# Nanobody variants against the ParE toxin

The target is the ParE toxin of the bacterial type II toxin-antitoxin system parDE.

Target sequence: MKVTFLKIAEAELDDAFEYYESVQNGLGFRFLTEVELSKARIQHFPFSYGERGKYSRRCLVQNLPYGLIYQYMEHKKEILIVAVSHLHRVPDYWSDHQCFH

Starting nanobody, numbered sequentially rather than by an antibody scheme: EVQLVESGGGLVQPGRSLTLSCAASGFNITNANLGWYRQAPGKQRELVAAIYKTTAYYADSVKGRFTISRDNAKNSIYLQMNSLRPEDTALYYCAILLNYFGDEPITPENPYWGQGTQVTVSS

The two are predicted to dock like this:
């Protein structure tokens, strides 16, 4: 199943990576590991995670204060990551990131 | 199909250098998290170095001696190994640390890797 990040979601991923690496070399790589595990869960169970606004769902990044915000395009068997969101941010800020289905 | 092909291993004397190469095919490495693992006989496999975009991580045992690099145009990563020691003797694997192939996730604990290339450092 294909997974694609919007450019702004990729930038959010990179910002989080840089933050964790600034705390300790290697923590950013641990963050990437947890994000990839969340991607794998979404790929296996694309309908299992709670809806967050129109067309989007959120899968939590385990053990870290982040969530992957995604859309599942079932007819294409594709997943679009629209945000890599810190849980402390305002809910649904990614509605401006949305793509039409 | 995804393939990782390692090369550059061999027998060298202590204090010498080797460069390992890994050519990837079947996917684009540009945003991948890639690295080098090694496994000596009777020991657990260990992460040696990892790279994400321009940022690298090194195991403490190789810091200052090894350098990981990537060439996105050649879809390849490299490990420059300087000041080699007998304890660096191992089978070295190029690995995709984070990618999904089929039903099983790939992680640093269970990465996708090639066949490996042997490095032997011996007097």
């Amino acid at each position: 199943m294909k997974v694609t990040f919007l450019k702004i979601a990729e930038a959010e991923l990179d910002d989080a990576f840089e933050y964790y690496e600034s705390v300790q070399n290697g923590l950013g790589f641990r963050f990437l590991t947890e994000v990839e595990l969340s991607k794998a869960r979404i790929q296996h169970f694309p309908f299992s995670y709670g809806e967050r606004g129109k067309y989007s769902r959120r899968c939590l990044v385990q053990n870290l204060p982040y969530g992957l915000i995604y859309q599942y395009m079932e007819h294409k068997k594709e997943i679009l990551i629209v945000a890599v969101s810190h849980l402390h941010r305002v809910p649904d800020y990614w509605s401006d990131h949305q793509c039409f289905h | 199909e995804v393939q990782l092909v390692e090369s550059g291993g061999g027998l060298v004397q202590p204090g010498r250098s080797l460069t390992l190469s890994c050519a990837a095919s079947g996917f684009n490495i540009t945003n991948a998290n890639l690295g080098w693992y090694r496994q000596a006989p009777g020991k657990q496999r260990e992460l040696v170095a990892a790279i994400y975009k321009t940022t690298a991580y090194y195991a403490d045992s190789v810091k200052g001696r090894f350098t990981i690099s990537r060439d996105n145009a050649k879809n390849s990563i490299y490990l420059q190994m300087n000041s080699l020691r007998p304890e660096d003797t191992a089978l070295y694997y190029c690995a995709i640390l984070l990618n999904y192939f089929g039903d099983e996730p790939i992680t640093p604990e269970n990465p996708y890797w090639g066949q490996g290339t042997q490095v032997t450092v011996s007097s």

Every structure and outcome here reflects a computed view of the interface, not a laboratory measurement.

## Round 1: Y100I

Y100I replaces a CDR3 tyrosine that has no stable contact with the target. The predicted effect on binding is strongly positive, and this variant becomes the parent, the design on which further replacements are made.

I100 rests against target F5, L13 and L32, and its backbone hydrogen bonds to K39. A compact, branched side chain probably fits this hydrophobic patch better than a bulky ring with a polar tip.

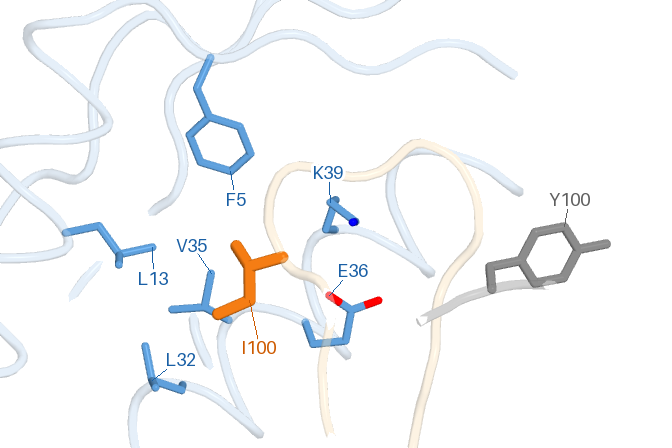
Y100I near target F5, L13, L32 and K39, with the old binder overlaid on the new pose, the old side chain gray, the new one orange and target residues blue. The close-ups each come from a single predicted structure, whose polar contacts are dashed; only those that persist from model to model count as bonds in the text.

## Round 2: G102D

G102D changes a CDR3 glycine whose backbone hydrogen bonds to target K39. Under this replacement, predicted binding is essentially unaffected, and the parent stays.

The bond persists, and binder I100 also reaches target V35. The aspartate forms no salt bridge, which may be why it adds little.

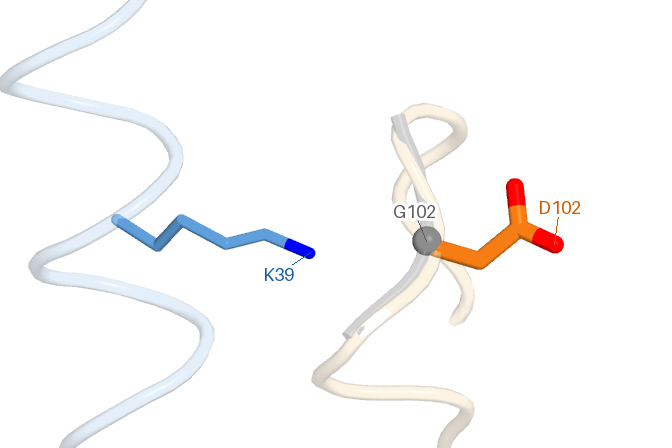
G102D beside target K39.

## Round 3: T55L and N99D

T55L alters a CDR2 residue lying against target F17, E21 and F29, while N99D alters a CDR3 residue whose backbone bonds to target K39. With both in place, modelled binding stays level, and neither is kept.

L55 loses target F29, and D99 retains the backbone bond. Binder N33 gains contact with target L32, while binder K53 stops packing against target D14. These shifts may offset each other.

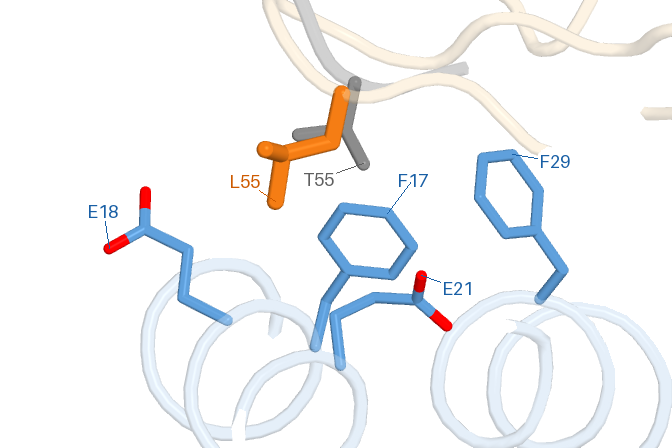
T55L among target F17, E18, E21 and F29.

## Round 4: L98I and D103I

In CDR3, L98 touches target L32, T33 and E36. Binder D103 meets target K2 and hydrogen bonds to the V3 backbone and, through its own backbone, to Q43. Together, L98I and D103I leave the predicted hold on the target about as it was, so the parent stands.

I98 keeps the same neighbors, I103 only grazes target Q43, and binder I100 gains target E36. The aspartate's contacts appear dispensable in this combination.

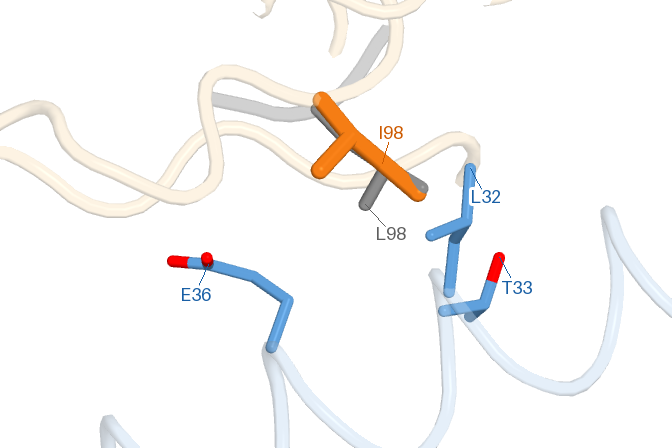
L98I beside target L32, T33 and E36.

## Round 5: N33D and L98I

N33D changes a CDR1 residue touching target F29, and L98I again changes the leucine against target L32, T33 and E36. The prediction for this pair is no real change from the parent, which is retained.

Both positions keep their partners. Binder I100 trades target F5 and L32 for V35 and E36, apparently at little net cost.

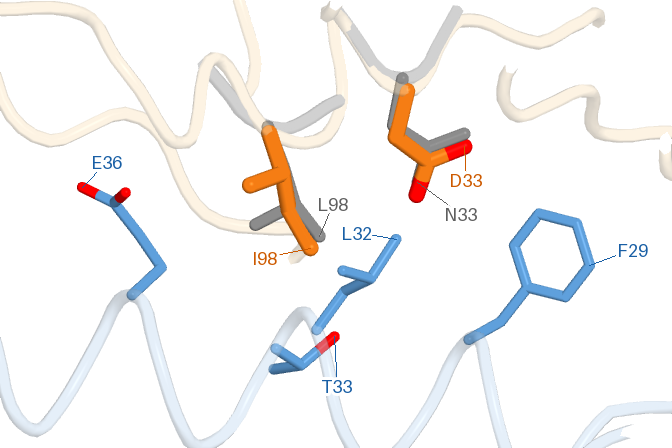
L98I and N33D with target F29, L32, T33 and E36.

## Round 6: A56G and N99D

A56G in CDR2 and N99D in CDR3 replace residues whose backbones hydrogen bond to target N25 and K39, respectively. The computed binding outlook is likely neutral, and neither carries forward.

G56 preserves its bond, which presumably needs no side chain. D99 makes only glancing contact with target E36 and K39.

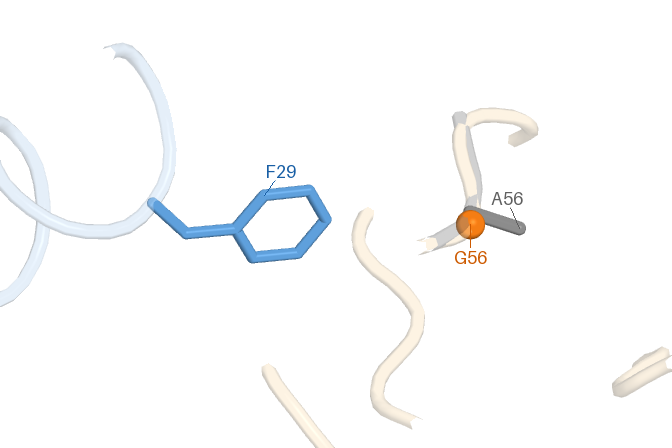
A56G near target F29.

## Round 7: T107M

T107M lengthens a CDR3 residue that just brushes target E36 and L37. The expected effect on binding is neutral, and the parent is unchanged.

M107 settles against target L37, and binder I100 picks up target E36. The added packing may be too peripheral to matter.

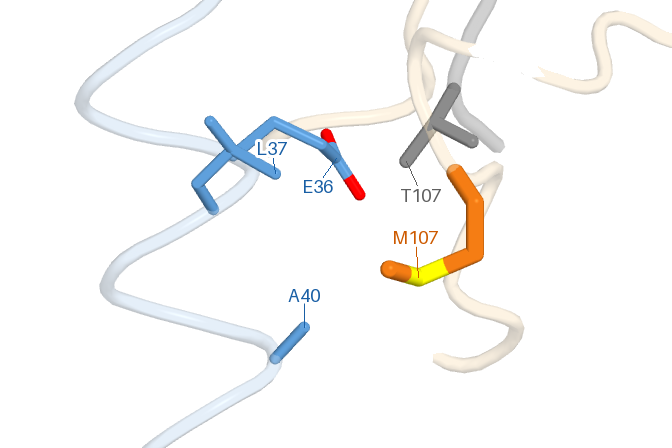
T107M with target E36, L37 and A40.

## Round 8: N99D

N99D now comes alone, replacing the asparagine whose backbone bonds to target K39. Under N99D, modelled binding is about the same, so N99 stays.

D99 is left with only a faint contact to target K39, suggesting that this particular bond contributes little.

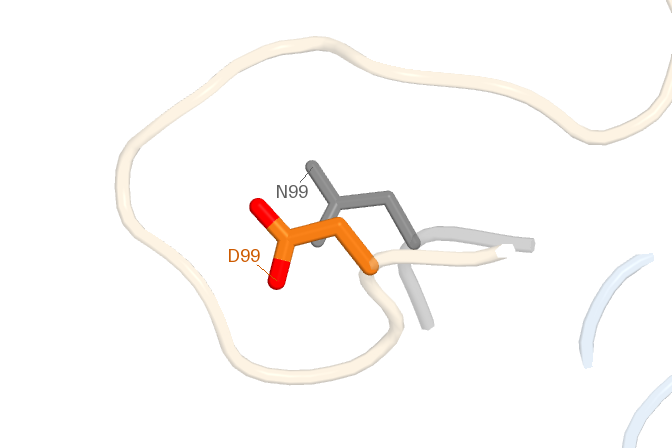
N99D, with no target residue close enough to be drawn.

## Round 9: F101W

F101W enlarges a CDR3 ring that sits against target F5, E10 and L13. With tryptophan in place, predicted binding falls, and F101 is kept.

W101 touches the same residues, but neighboring binder I100 loses target L13. The larger ring may crowd the patch that these positions share.

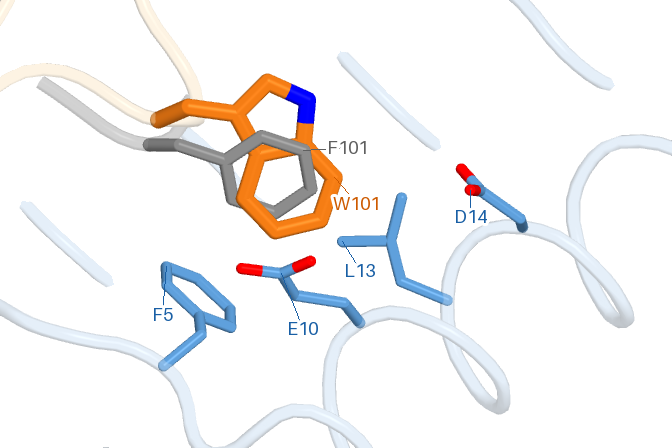
F101W with target F5, E10, L13 and D14.

## Round 10: Y57M

Y57M replaces a CDR2 tyrosine lying across target N25, G26 and F29. It leaves the binder's computed hold much as it was and is not adopted.

M57 gives up target N25 but still covers G26 and F29. A flexible nonpolar chain seems an adequate substitute for the ring.

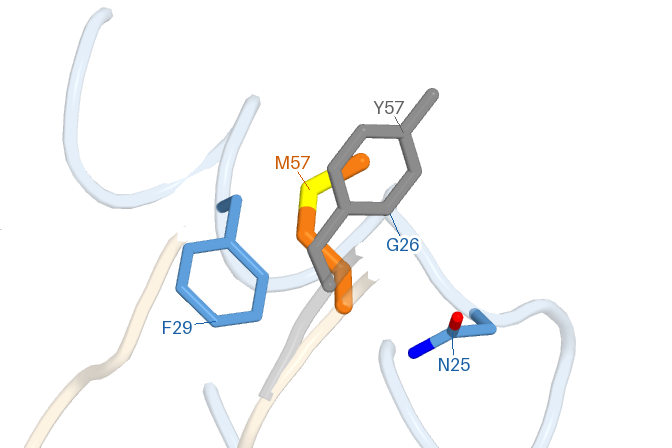
Y57M beside target N25, G26 and F29.

## Round 11: T55I

T55I changes the CDR2 threonine against target F17, E21 and F29. Predicted binding shows no appreciable change from the parent, which remains.

I55 keeps those partners, while binder K53 loses its packing against target D14. Threonine probably already supplies the useful nonpolar contact.

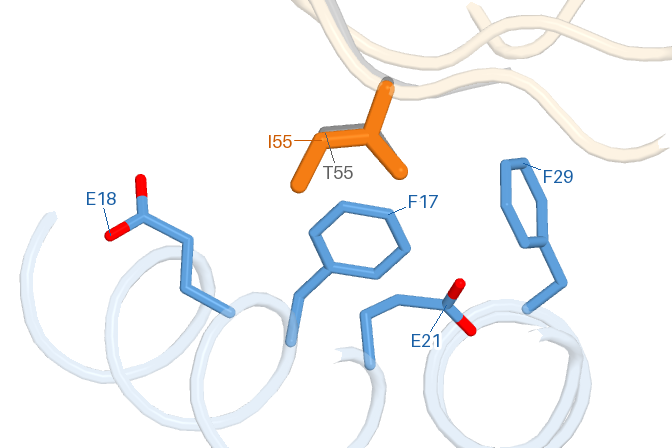
T55I among target F17, E18, E21 and F29.

## Round 12: N33V

N33V replaces the CDR1 asparagine next to target F29. The modelled binding outlook is positive, and this variant becomes the parent.

V33 still touches target F29, while binder T55 loses that residue and binder I100 loses target F5. The contacts alone do not explain the gain. Valine may suit the aromatic neighbor better than polar asparagine or aspartate.

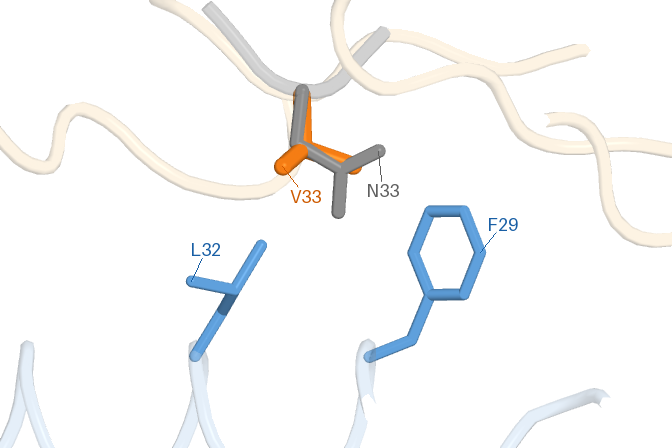
N33V near target F29 and L32.

## Round 13: Y52T

Y52T shortens a CDR2 tyrosine that hydrogen bonds to target D14 and nestles against F17, F29 and L32. The predicted effect on binding is strongly negative, so Y52 stays.

T52 reaches only target F17. Binder K53 switches its salt bridge from target D14 to E10, and binder T55 and A56 lose their links to target E21 and N25. Binder I100 gains target F5 and V35, without making up the loss. The tyrosine likely anchors the whole CDR2 loop.

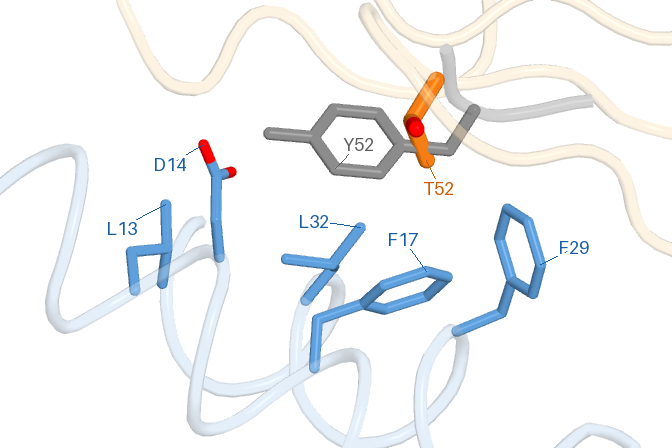
Y52T with target D14, F17, F29 and L32.

## Round 14: F101R

F101R puts a positive charge where the CDR3 phenylalanine meets target F5, E10 and L13. Under F101R, expected binding is largely unaffected, and the parent is retained.

R101 keeps target F5 and E10, adding a salt bridge to the latter. That may compensate for losing target L13 and the backbone bond from binder I100 to target E36.

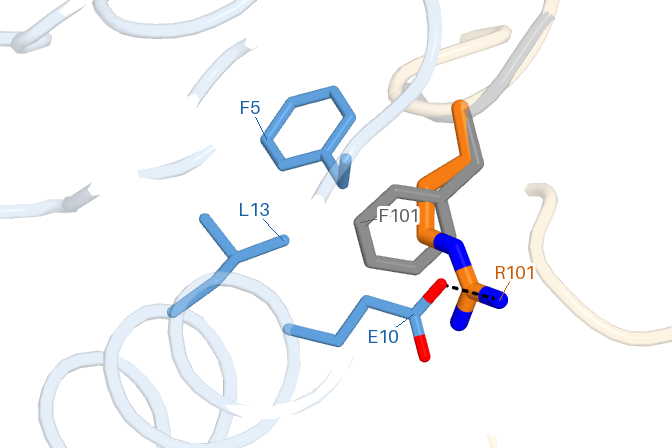
F101R beside target F5, E10 and L13.

## Round 15: K53R and L98G

K53R changes the CDR2 lysine salt-bridged to target D14, and L98G removes the CDR3 side chain against target L32, T33 and E36. With both in place, predicted binding rises, and the pair enters the parent.

R53 keeps the salt bridge, while G98 scarcely reaches target E36. Binder Y52 now also packs against target D14, and target E36 gains a backbone bond from binder N99 and contact with binder T107. Glycine may let CDR3 settle closer, or arginine may steady CDR2, but neither replacement is tested alone.

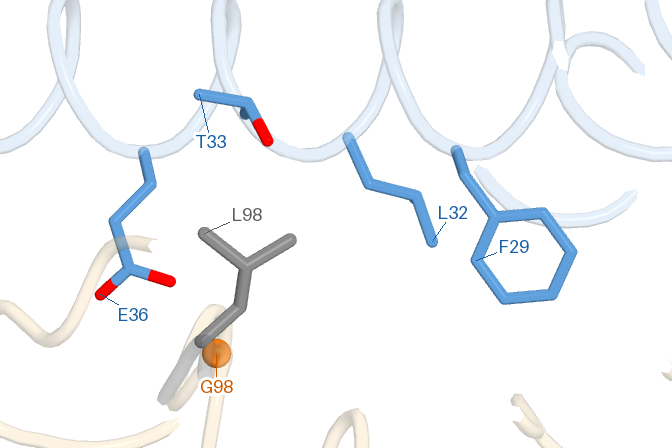
L98G with target F29, L32, T33 and E36.

## Round 16: A56Y and D103S

A56Y enlarges the CDR2 residue whose backbone bonds to target N25, and D103S trims the CDR3 residue engaging target K2, V3 and Q43. They leave the modelled hold about where it was and are not kept.

All these contacts survive, suggesting that serine can stand in for aspartate and that position 56 works through its backbone.

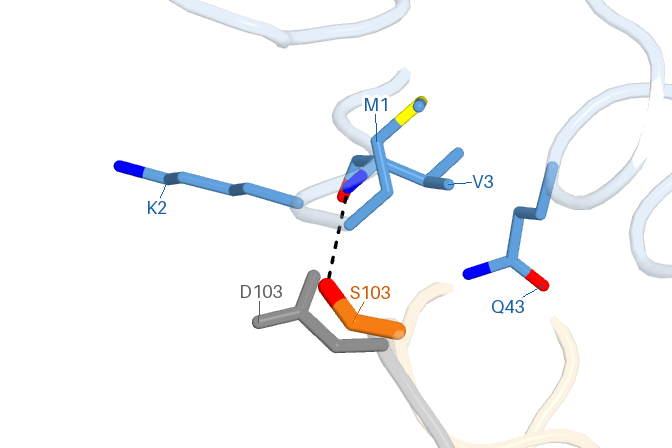
D103S near target M1, K2, V3 and Q43.

## Round 17: N99D

N99D returns in a parent whose N99 backbone bonds to both target E36 and K39. The prediction is no meaningful change from the parent, so N99 remains.

D99 makes the same bonds, consistent with a mainly backbone role.

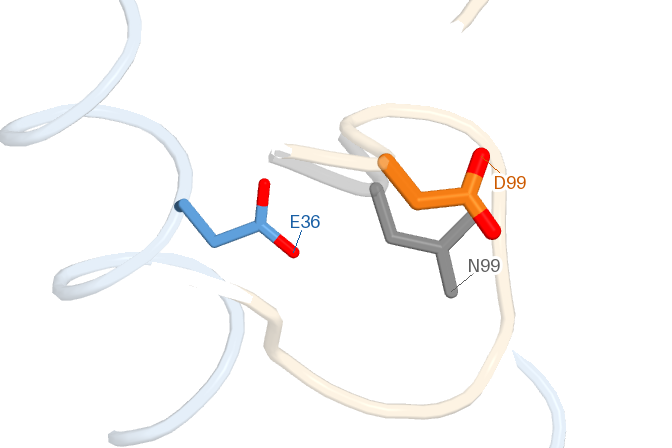
N99D beside target E36.

## Round 18: V33W and F101S

V33W enlarges the CDR1 residue on target F29, and F101S removes the CDR3 ring against target F5, E10 and L13. The computed binding outlook is negative, and the parent stays.

W33 moves to target L32 and E36. S101 leaves the hydrophobic patch and, like binder G102, bonds to the target V3 backbone. Binder R53 gains a salt bridge to target E10, but binder N99 and I100 lose their bonds to target E36, and I100 loses target L32. Disrupted packing probably outweighs the new polar contacts, though either replacement could be responsible.

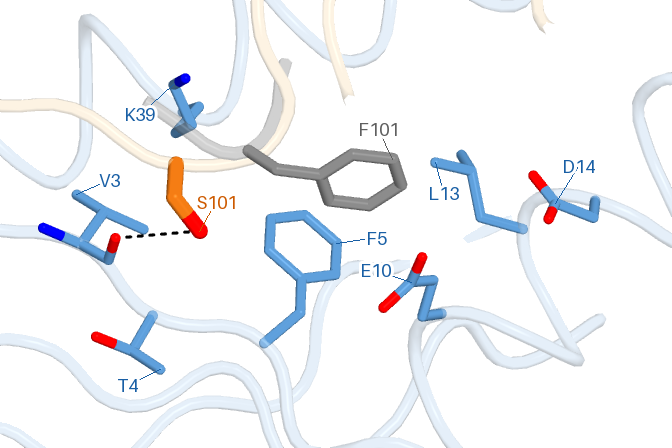
F101S with target V3, F5, E10 and L13.

## The best design and what the target favors

The best design carries N33V, K53R, L98G and Y100I. It is predicted to bind far better than the start, with a confidently modelled interface.

Final sequence: EVQLVESGGGLVQPGRSLTLSCAASGFNITNAVLGWYRQAPGKQRELVAAIYRTTAYYADSVKGRFTISRDNAKNSIYLQMNSLRPEDTALYYCAILGNIFGDEPITPENPYWGQGTQVTVSS

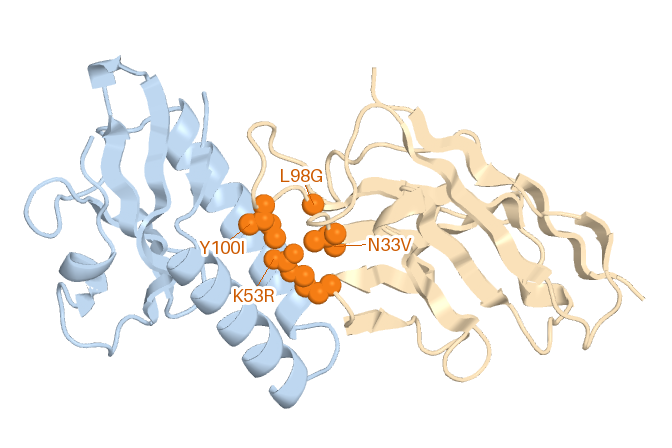
The final complex, with the target pale blue, the binder pale orange and side chains that differ from the start as orange spheres.

The predictions favor a binder that covers target F5, L13, F17, F29 and L32 with well-sized hydrophobic groups. The clearest binder preferences are tyrosine at 52, which also bonds to target D14, and a compact aliphatic residue such as isoleucine at 100. Valine suits position 33. At 101, phenylalanine serves, as does arginine paired with target E10. Arginine at 53, facing target D14, and glycine at 98 are supported only as a pair.

Binder positions 56, 99 and 102 contact the target through their backbones and tolerate the replacements tried, while larger nonpolar residues at 55 or 107 bring no predicted gain. The predictions argue against shrinking Y52, placing tyrosine at 100 or tryptophan at 101, and combining a bulky residue at 33 with a small polar one at 101.